# Substitutions in a nanobody against the sulfurtransferase TusA

Target, TusA from Gammaproteobacteria: MTSQSDKQLVVEIIDATGLKCPEPVMLLRNALRQVEGGTCLKLLATDPSTVRDVPTMCRFMHHQLVSQKEADGRYEFVVSARTLSPQD

Starting nanobody (VHH), numbered sequentially along the chain: QWQLVESGGGLVQAGGSLRLSCTASGRTDSDYGTGWYRQTAGNEREWVAFISREGYTFYADSVKGRFTISRDNAKNTVYLQMNSLKPEDTAVYYCARLEGPFIFTGRGAYWGQGTPVTVSS

This is the structural model for those sequences.
């Protein structure tokens, strides 16, 4: 229980099923801005564009793509929010 | 305007089955789906299962393969079929009609009053 870096807890699951580009990525991006750095969110989607768009958004916004699953036209992404540096 | 009524809870032996119902009346239109949640005393509500507007289903790991969520649009009812019940499934079960995309927490949802389920060993 002393190491969160090895297993990151998902605190929210976001339903973007049935939504099309850019809506799934926009929902995830907006939700990631509302949580502490290191917090994990899961996105559920059905739009195949998310396979490229979610990793791209994570790289641009400096979020960590923790996992990605694909099966039967359903896509699941776990993303950890960018960790902000402490500032004086 | 929304009314959600859960039913079907009760006492059941481990290994047994129950089917919970969540019936909505009043305004039933939503861009979002319906979820089942459960809560034990002293703990936060735990997400159990979700059915999206389009009918996609999702389950918490602790219930996958044992619970099935389904919907009957003609009756404005969402069901949770609970099979192979275990004592750790004992809880008050709540359904929620979501008003946003947030499944796990049910943030912004309309909630029912809950139906208690007890699974004896």
């Amino acid at each position: 229980m002393t190491s969160q870096s090895d297993k990151q807890l998902v605190v929210e699951i976001i339903d973007a099923t049935g939504l099309k580009c850019p809506e799934p990525v926009m929902l995830l991006r907006n939700a990631l801005r509302q949580v502490e750095g290191g917090t994990c969110l899961k996105l559920l989607a059905t739009d195949p564009s998310t396979v490229r768009d979610v990793p791209t958004m994570c790289r641009f916004m400096h979020h960590q793509l923790v996992s990605q699953k694909e099966a039967d036209g359903r896509y699941e992404f776990v993303v950890s929010a960018r960790t902000l540096s402490p500032q004086d | 305007q929304w009314q959600l009524v859960e039913s079907g809870g009760g006492l059941v032996q481990a290994g047994g089955s129950l089917r919970l119902s969540c019936t909505a009346s009043g305004r039933t239109d939503s861009d979002y789906g319906t979820g089942w949640y459960r809560q034990t005393a002293g703990n936060e509500r735990e997400w159990v299962a979700f059915i999206s507007r389009e009918g996609y289903t999702f389950y918490a790991d602790s219930v996958k393969g044992r619970f099935t969520i389904s919907r009957d649009n003609a009756k404005n009812t969402v069901y949770l079929q609970m099979n192979s019940l275990k004592p750790e499934d004992t809880a008050v079960y709540y359904c929620a009609r979501l008003e946003g995309p947030f499944i796990f927490t049910g943030r912004g949802a309309y909630w029912g009053q809950g139906t208690p389920v007890t699974v004896s060993s």

Every structure described here, and every gain, loss or neutral result, is computed rather than measured.

## 1. P101V

The first candidate makes the substitution P101V in the binder's CDR3. The proline rests against target I14 and L27, and its backbone hydrogen-bonds to that of target D15. Predicted affinity is lower, so the starting design remains the running best. The candidate cannot be placed reliably on the target, leaving no contacts to explain the loss.

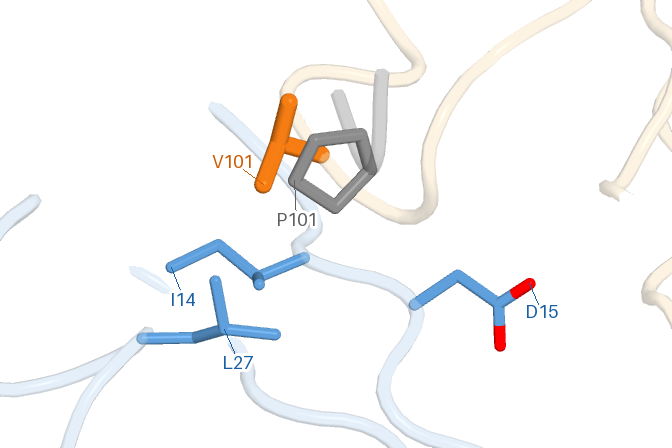
P101V beside target I14, D15 and L27, with the old side chain gray, the new one orange and target residues blue. Here and below, any dashes link polar atoms that lie close in one sampled model; the text follows the consensus of the predictions, so the two can differ.

## 2. E54Q and Y56N

E54Q and Y56N come together in CDR2, where the glutamate touches target G18 and the tyrosine lies against target T17 and T46. The calculation disfavors the pair. The binding geometry is uncertain, and the effect of removing the charge cannot be separated from that of removing the ring.

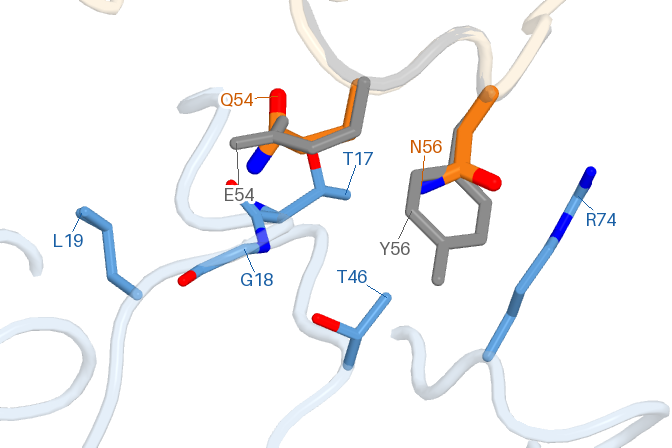
E54Q and Y56N laid onto the earlier design's pose, with target T17, G18, L19, T46 and R74.

## 3. S52H

S52H replaces a small CDR2 serine that only grazes target D15 and T17. This candidate is expected to be a much weaker binder. No dependable model of the complex emerges, though a rigid ring may be hard to accommodate here.

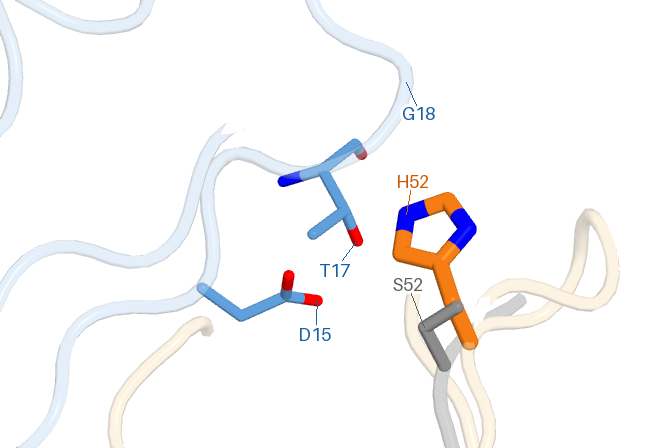
S52H near target D15, T17 and G18.

## 4. F104R

In CDR3, F104R replaces a phenylalanine that lies along target V11, E12 and I13 and makes a backbone hydrogen bond to E12. The substitution is predicted to stabilize the complex and enters the running best. Arginine keeps those interactions, reaches target V10 and hydrogen-bonds to its backbone. Its long stem probably stands in for the ring while its polar tip adds an anchor.

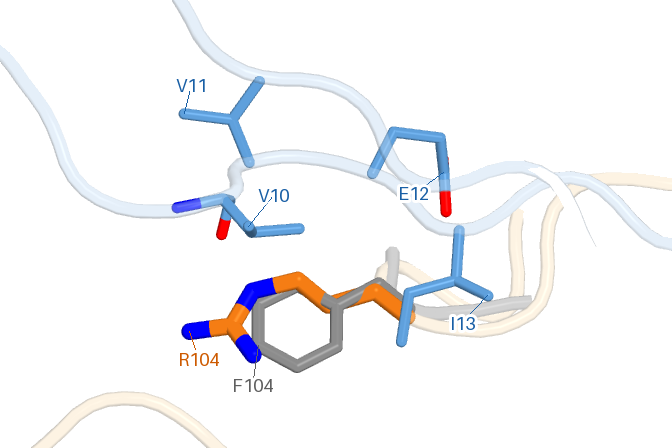
F104R alongside target V10, V11, E12 and I13.

## 5. S52K

S52K puts lysine in place of the serine at the fringe of target D15 and T17. Predicted affinity is essentially unchanged, and the running best keeps serine. The lysine forms a salt bridge with D15 and hydrogen-bonds to T17, while binder Y32 also engages D15. The cost of desolvating and ordering these groups may cancel the benefit.

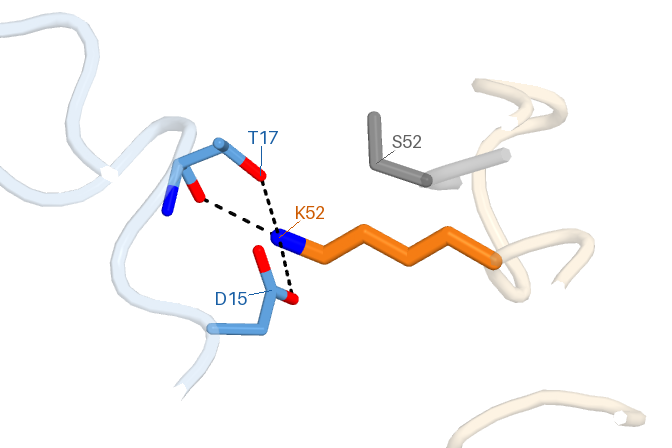
S52K with target D15 and T17.

## 6. S52L

S52L gives the same binder position, lightly touching target D15 and T17, a branched hydrocarbon. It is strongly disfavored by the calculation, and its placement on the target is unresolved. Since lysine is tolerated, size alone is an unlikely explanation. This polar spot may accept a larger residue only if it is flexible and can pair with its neighbors.

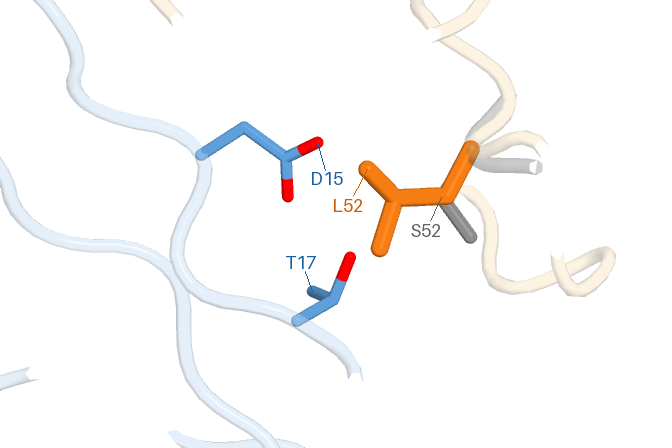
S52L superimposed on the earlier design's pose, with target D15 and T17.

## 7. P101V

P101V is now made with binder R104 present. In this running best, the proline's steady contact is its backbone hydrogen bond with target D15. The substitution is predicted to be harmful. Valine keeps that bond and touches target I14 and L27, while binder S52 bonds to target T17 and binder F102 meets target A31. These contacts do not explain the loss, which may reflect a less rigid loop.

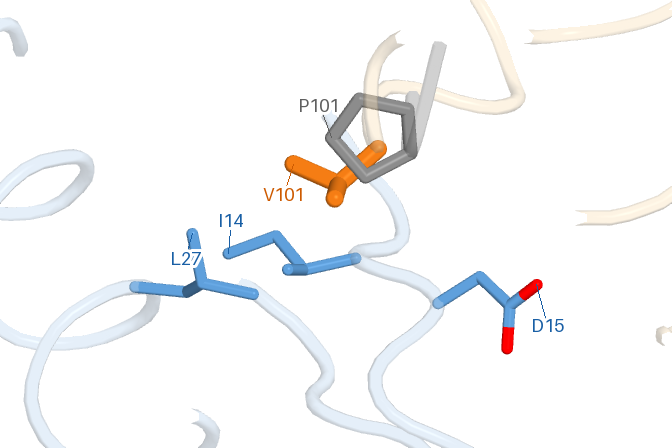
P101V with target I14, D15 and L27.

## 8. Y56L

Y56L replaces the CDR2 tyrosine, which at this stage contacts target T17, T46 and R74. Predicted affinity is higher, and the substitution is carried forward with F104R. Leucine stays against T17 and R74 but gives up T46. A compact aliphatic side chain may fit this surface more comfortably than an aromatic ring.

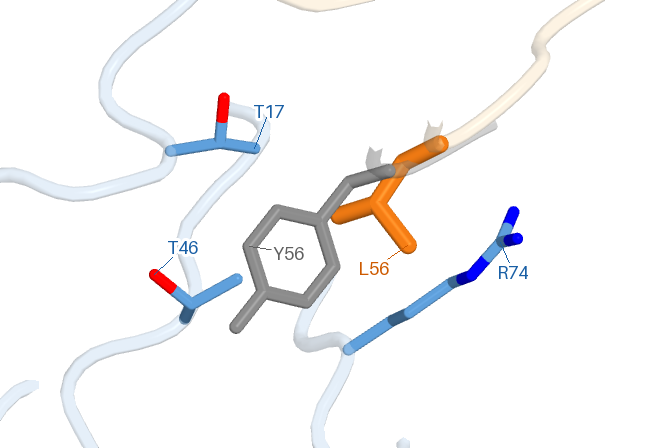
Y56L near target T17, T46 and R74.

## 9. F102T

F102T exchanges a CDR3 phenylalanine that leans on target E12 and I14 for a small polar residue. The candidate is expected to be a weaker binder and is set aside. Threonine reaches only E12. Reduced nonpolar coverage is a plausible cause, as is the effect of a β-branched residue on the loop's shape.

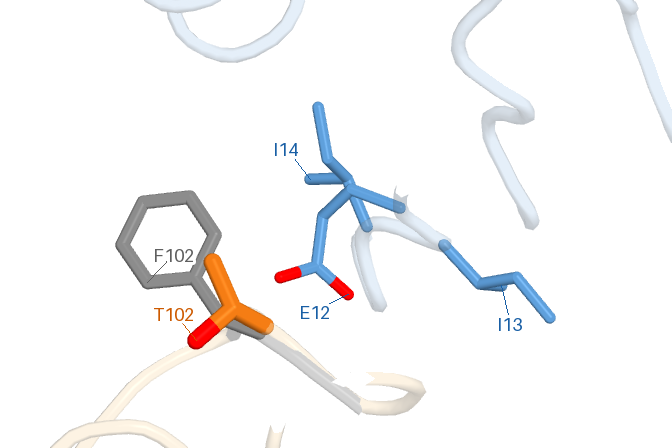
F102T beside target E12, I13 and I14.

## 10. D29L

D29L removes a charge in CDR1, where the aspartate has no persistent contact with the target. The calculation favors it, and it joins the running best. Leucine makes no lasting contact either, and binder F102 loses its packing against target I14. The contacts do not account for the gain, so any effect is presumably indirect.

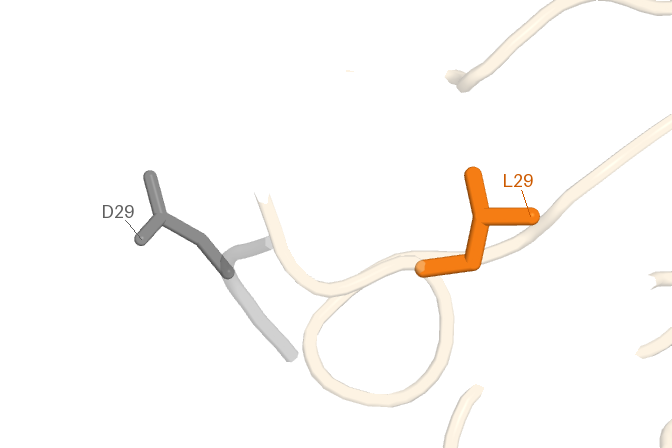
D29L, with the old binder laid onto the new pose and no target residue close enough to draw.

## 11. P101V

P101V is tested in the binder carrying L29, L56 and R104, whose proline touches target I14 and L27 and bonds to the backbone of target D15. Predicted affinity is far lower. Valine retains the hydrogen bond but loses both nonpolar contacts. Because it is disfavored in candidate 7 even with those contacts, proline's restraint on the backbone is the likelier common factor.

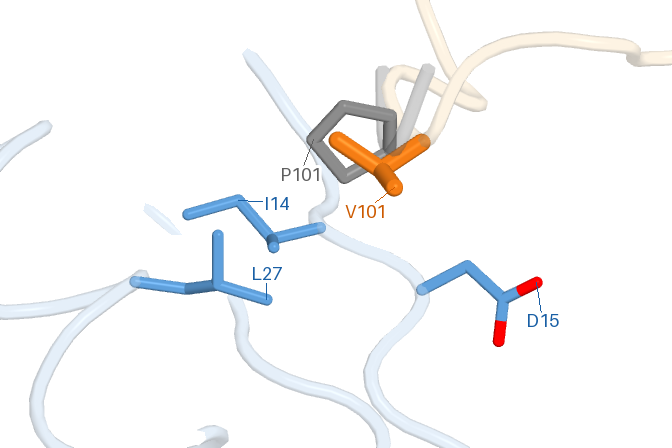
P101V and the nearby target residues I14, D15 and L27.

## 12. F50L and L56F

This candidate combines F50L and L56F in CDR2. Binder F50 sits against target D15, and binder L56 against target T17 and R74. Together the substitutions are predicted to destabilize the complex greatly. L50 still meets D15, while F56 keeps R74 and trades T17 for target T46. The smaller residue at 50, the shifted packing at 56, or both could be responsible.

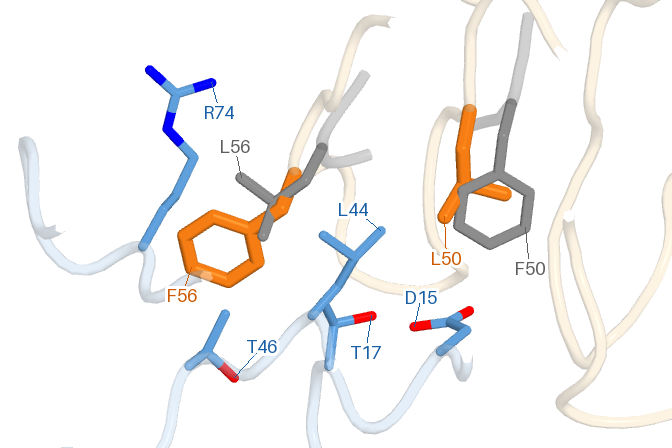
F50L and L56F with target D15, T17, L44, T46 and R74.

## 13. E54L

E54L replaces a CDR2 glutamate that merely brushes target T17 and G18. It is predicted to be harmless but no real help, so the running best retains glutamate. Leucine settles against T17, a contact that may be too peripheral to matter.

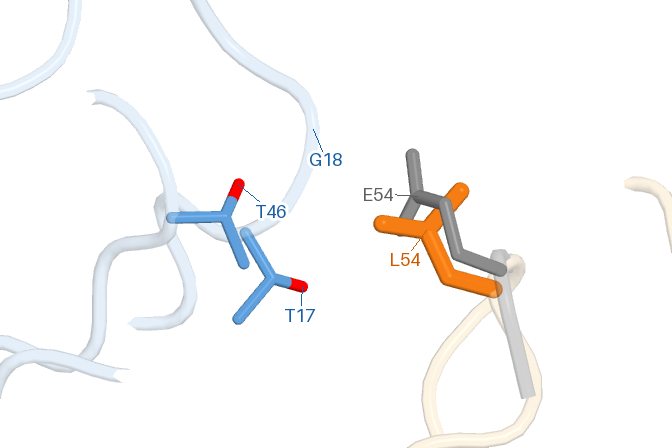
E54L near target T17, G18 and T46.

## 14. P101W and R104F

P101W and R104F both alter CDR3. The proline contacts target I14, L27 and the D15 backbone. The arginine runs along target V11 to I13, with hydrogen bonds to V10 and E12. A much weaker binder is expected. Tryptophan preserves the proline's contacts, while phenylalanine loses the bond to V10. Undoing candidate 4 probably costs something, and losing proline may too, but their shares are unknown.

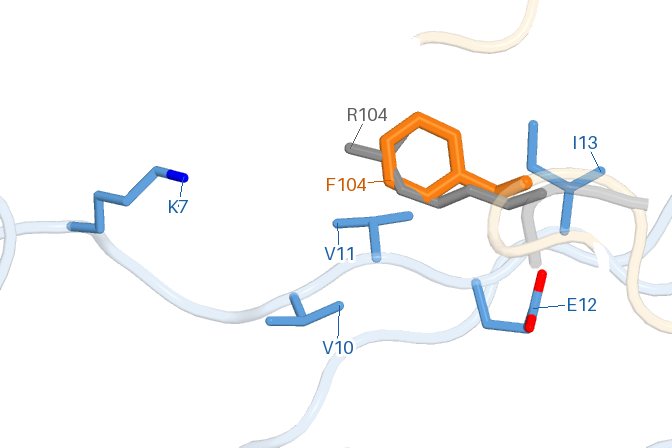
The R104F substitution with target K7, V10, V11, E12 and I13.

## 15. I103R

I103R changes a CDR3 isoleucine whose side chain covers target I13 and D15 and whose backbone hydrogen-bonds to target E12 and I13. The calculation disfavors the substitution. Arginine keeps these contacts and adds a salt bridge to D15, and binder F50 reaches target L44. Burying a charge beside nonpolar I13 may cost more than the salt bridge returns.

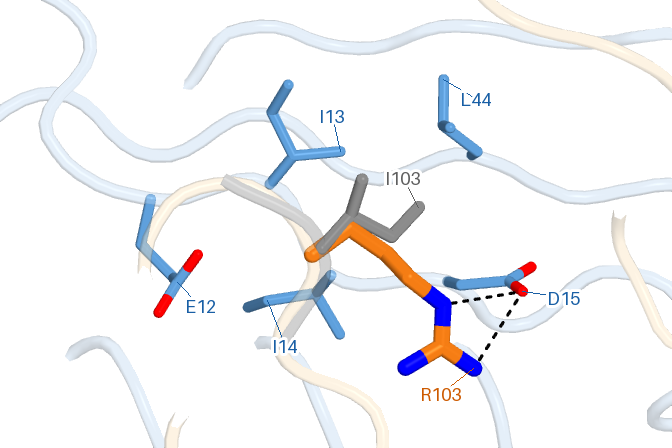
I103R among target E12, I13, I14, D15 and L44.

## 16. F102Y

F102Y adds a hydroxyl to the CDR3 ring that now rests only on target E12. Predicted affinity stays about level, and phenylalanine is retained. Tyrosine makes the same contact. Taken with the threonine result, this suggests that the ring matters and the hydroxyl adds little.

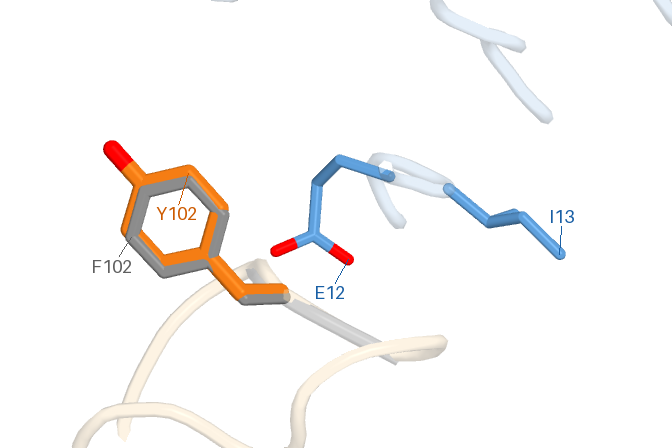
F102Y beside target E12 and I13.

## 17. L56F

L56F is made alone, replacing the leucine that touches target T17 and R74. It is predicted to destabilize the complex, so leucine stays. The ring again contacts target T46 and R74 and leaves T17, consistent with a poorer fit for aromatics. The loss is smaller than in candidate 12, which suggests that F50L adds its own penalty there.

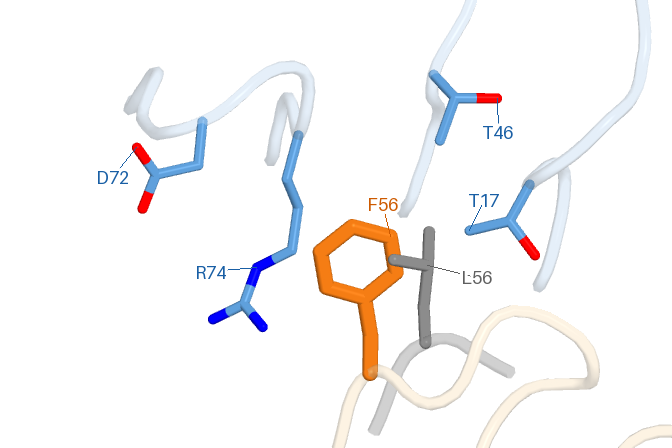
L56F with target T17, T46, D72 and R74.

## 18. R53A and F58Y

R53A and F58Y are paired in CDR2. The arginine skims target T17 and L19, while the phenylalanine lies against target T17, L44 and R74. The candidate is expected to be a stronger binder and becomes the running best. Alanine has no steady target contact, tyrosine keeps the ring's partners, and binder I103 gains contact with L44. Trimming a loosely engaged side chain or subtly adjusting the packing could help, but neither substitution can be credited alone.

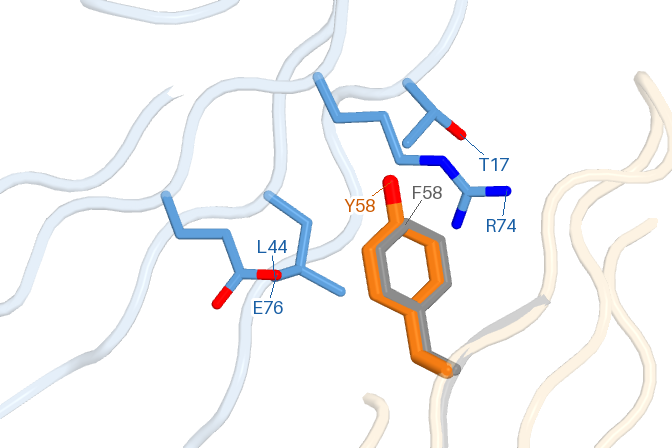
The F58Y substitution with target T17, L44, R74 and E76.

## The overall best design

The best design carries D29L, R53A, Y56L, F58Y and F104R. Its predicted affinity is far higher than that of the start, and its interface is modelled with confidence.

Final sequence: QWQLVESGGGLVQAGGSLRLSCTASGRTLSDYGTGWYRQTAGNEREWVAFISAEGLTYYADSVKGRFTISRDNAKNTVYLQMNSLKPEDTAVYYCARLEGPFIRTGRGAYWGQGTPVTVSS

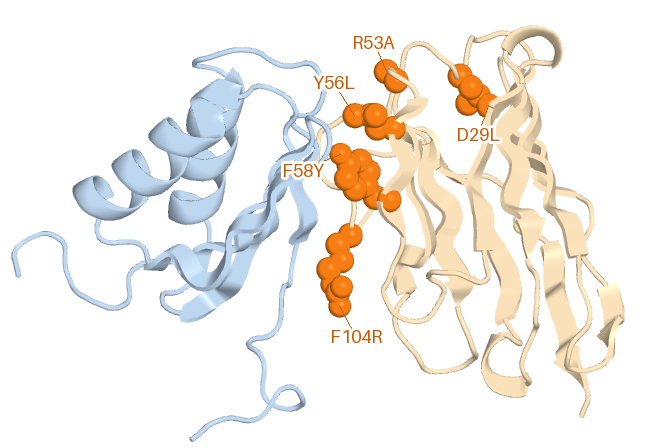
The whole final complex, with the target pale blue, the binder pale orange and side chains that differ from the start as orange spheres.

## What TusA wants from a binder

The predictions favor a CDR3 that follows the target from V10 to D15. Binder P101 and I103 pair backbone to backbone with target D15 and I13, respectively, while binder I103, R104 and T105 hydrogen-bond to target E12. The preferred side chains are proline at 101, an aromatic at 102, nonpolar isoleucine at 103, and arginine at 104 to reach the backbone of target V10.

Beside this loop, framework W47 covers target I13, and CDR2 meets target D15, T17, L44 and R74, with a backbone hydrogen bond from binder T57 to R74. Here the calculation favors phenylalanine at 50 and leucine at 56, and position 58 is aromatic throughout. Tyrosine at 58 is supported only together with alanine at 53. Position 52 accepts serine or lysine, and 54 accepts glutamate or leucine. Leucine at 29 is predicted to help without steady target contact.

The predictions argue against valine at binder position 101, histidine or leucine at 52, an aromatic ring at 56, threonine at 102 and arginine at 103. Extra contacts alone are a poor guide: neither candidate that adds a salt bridge to target D15 has higher predicted affinity.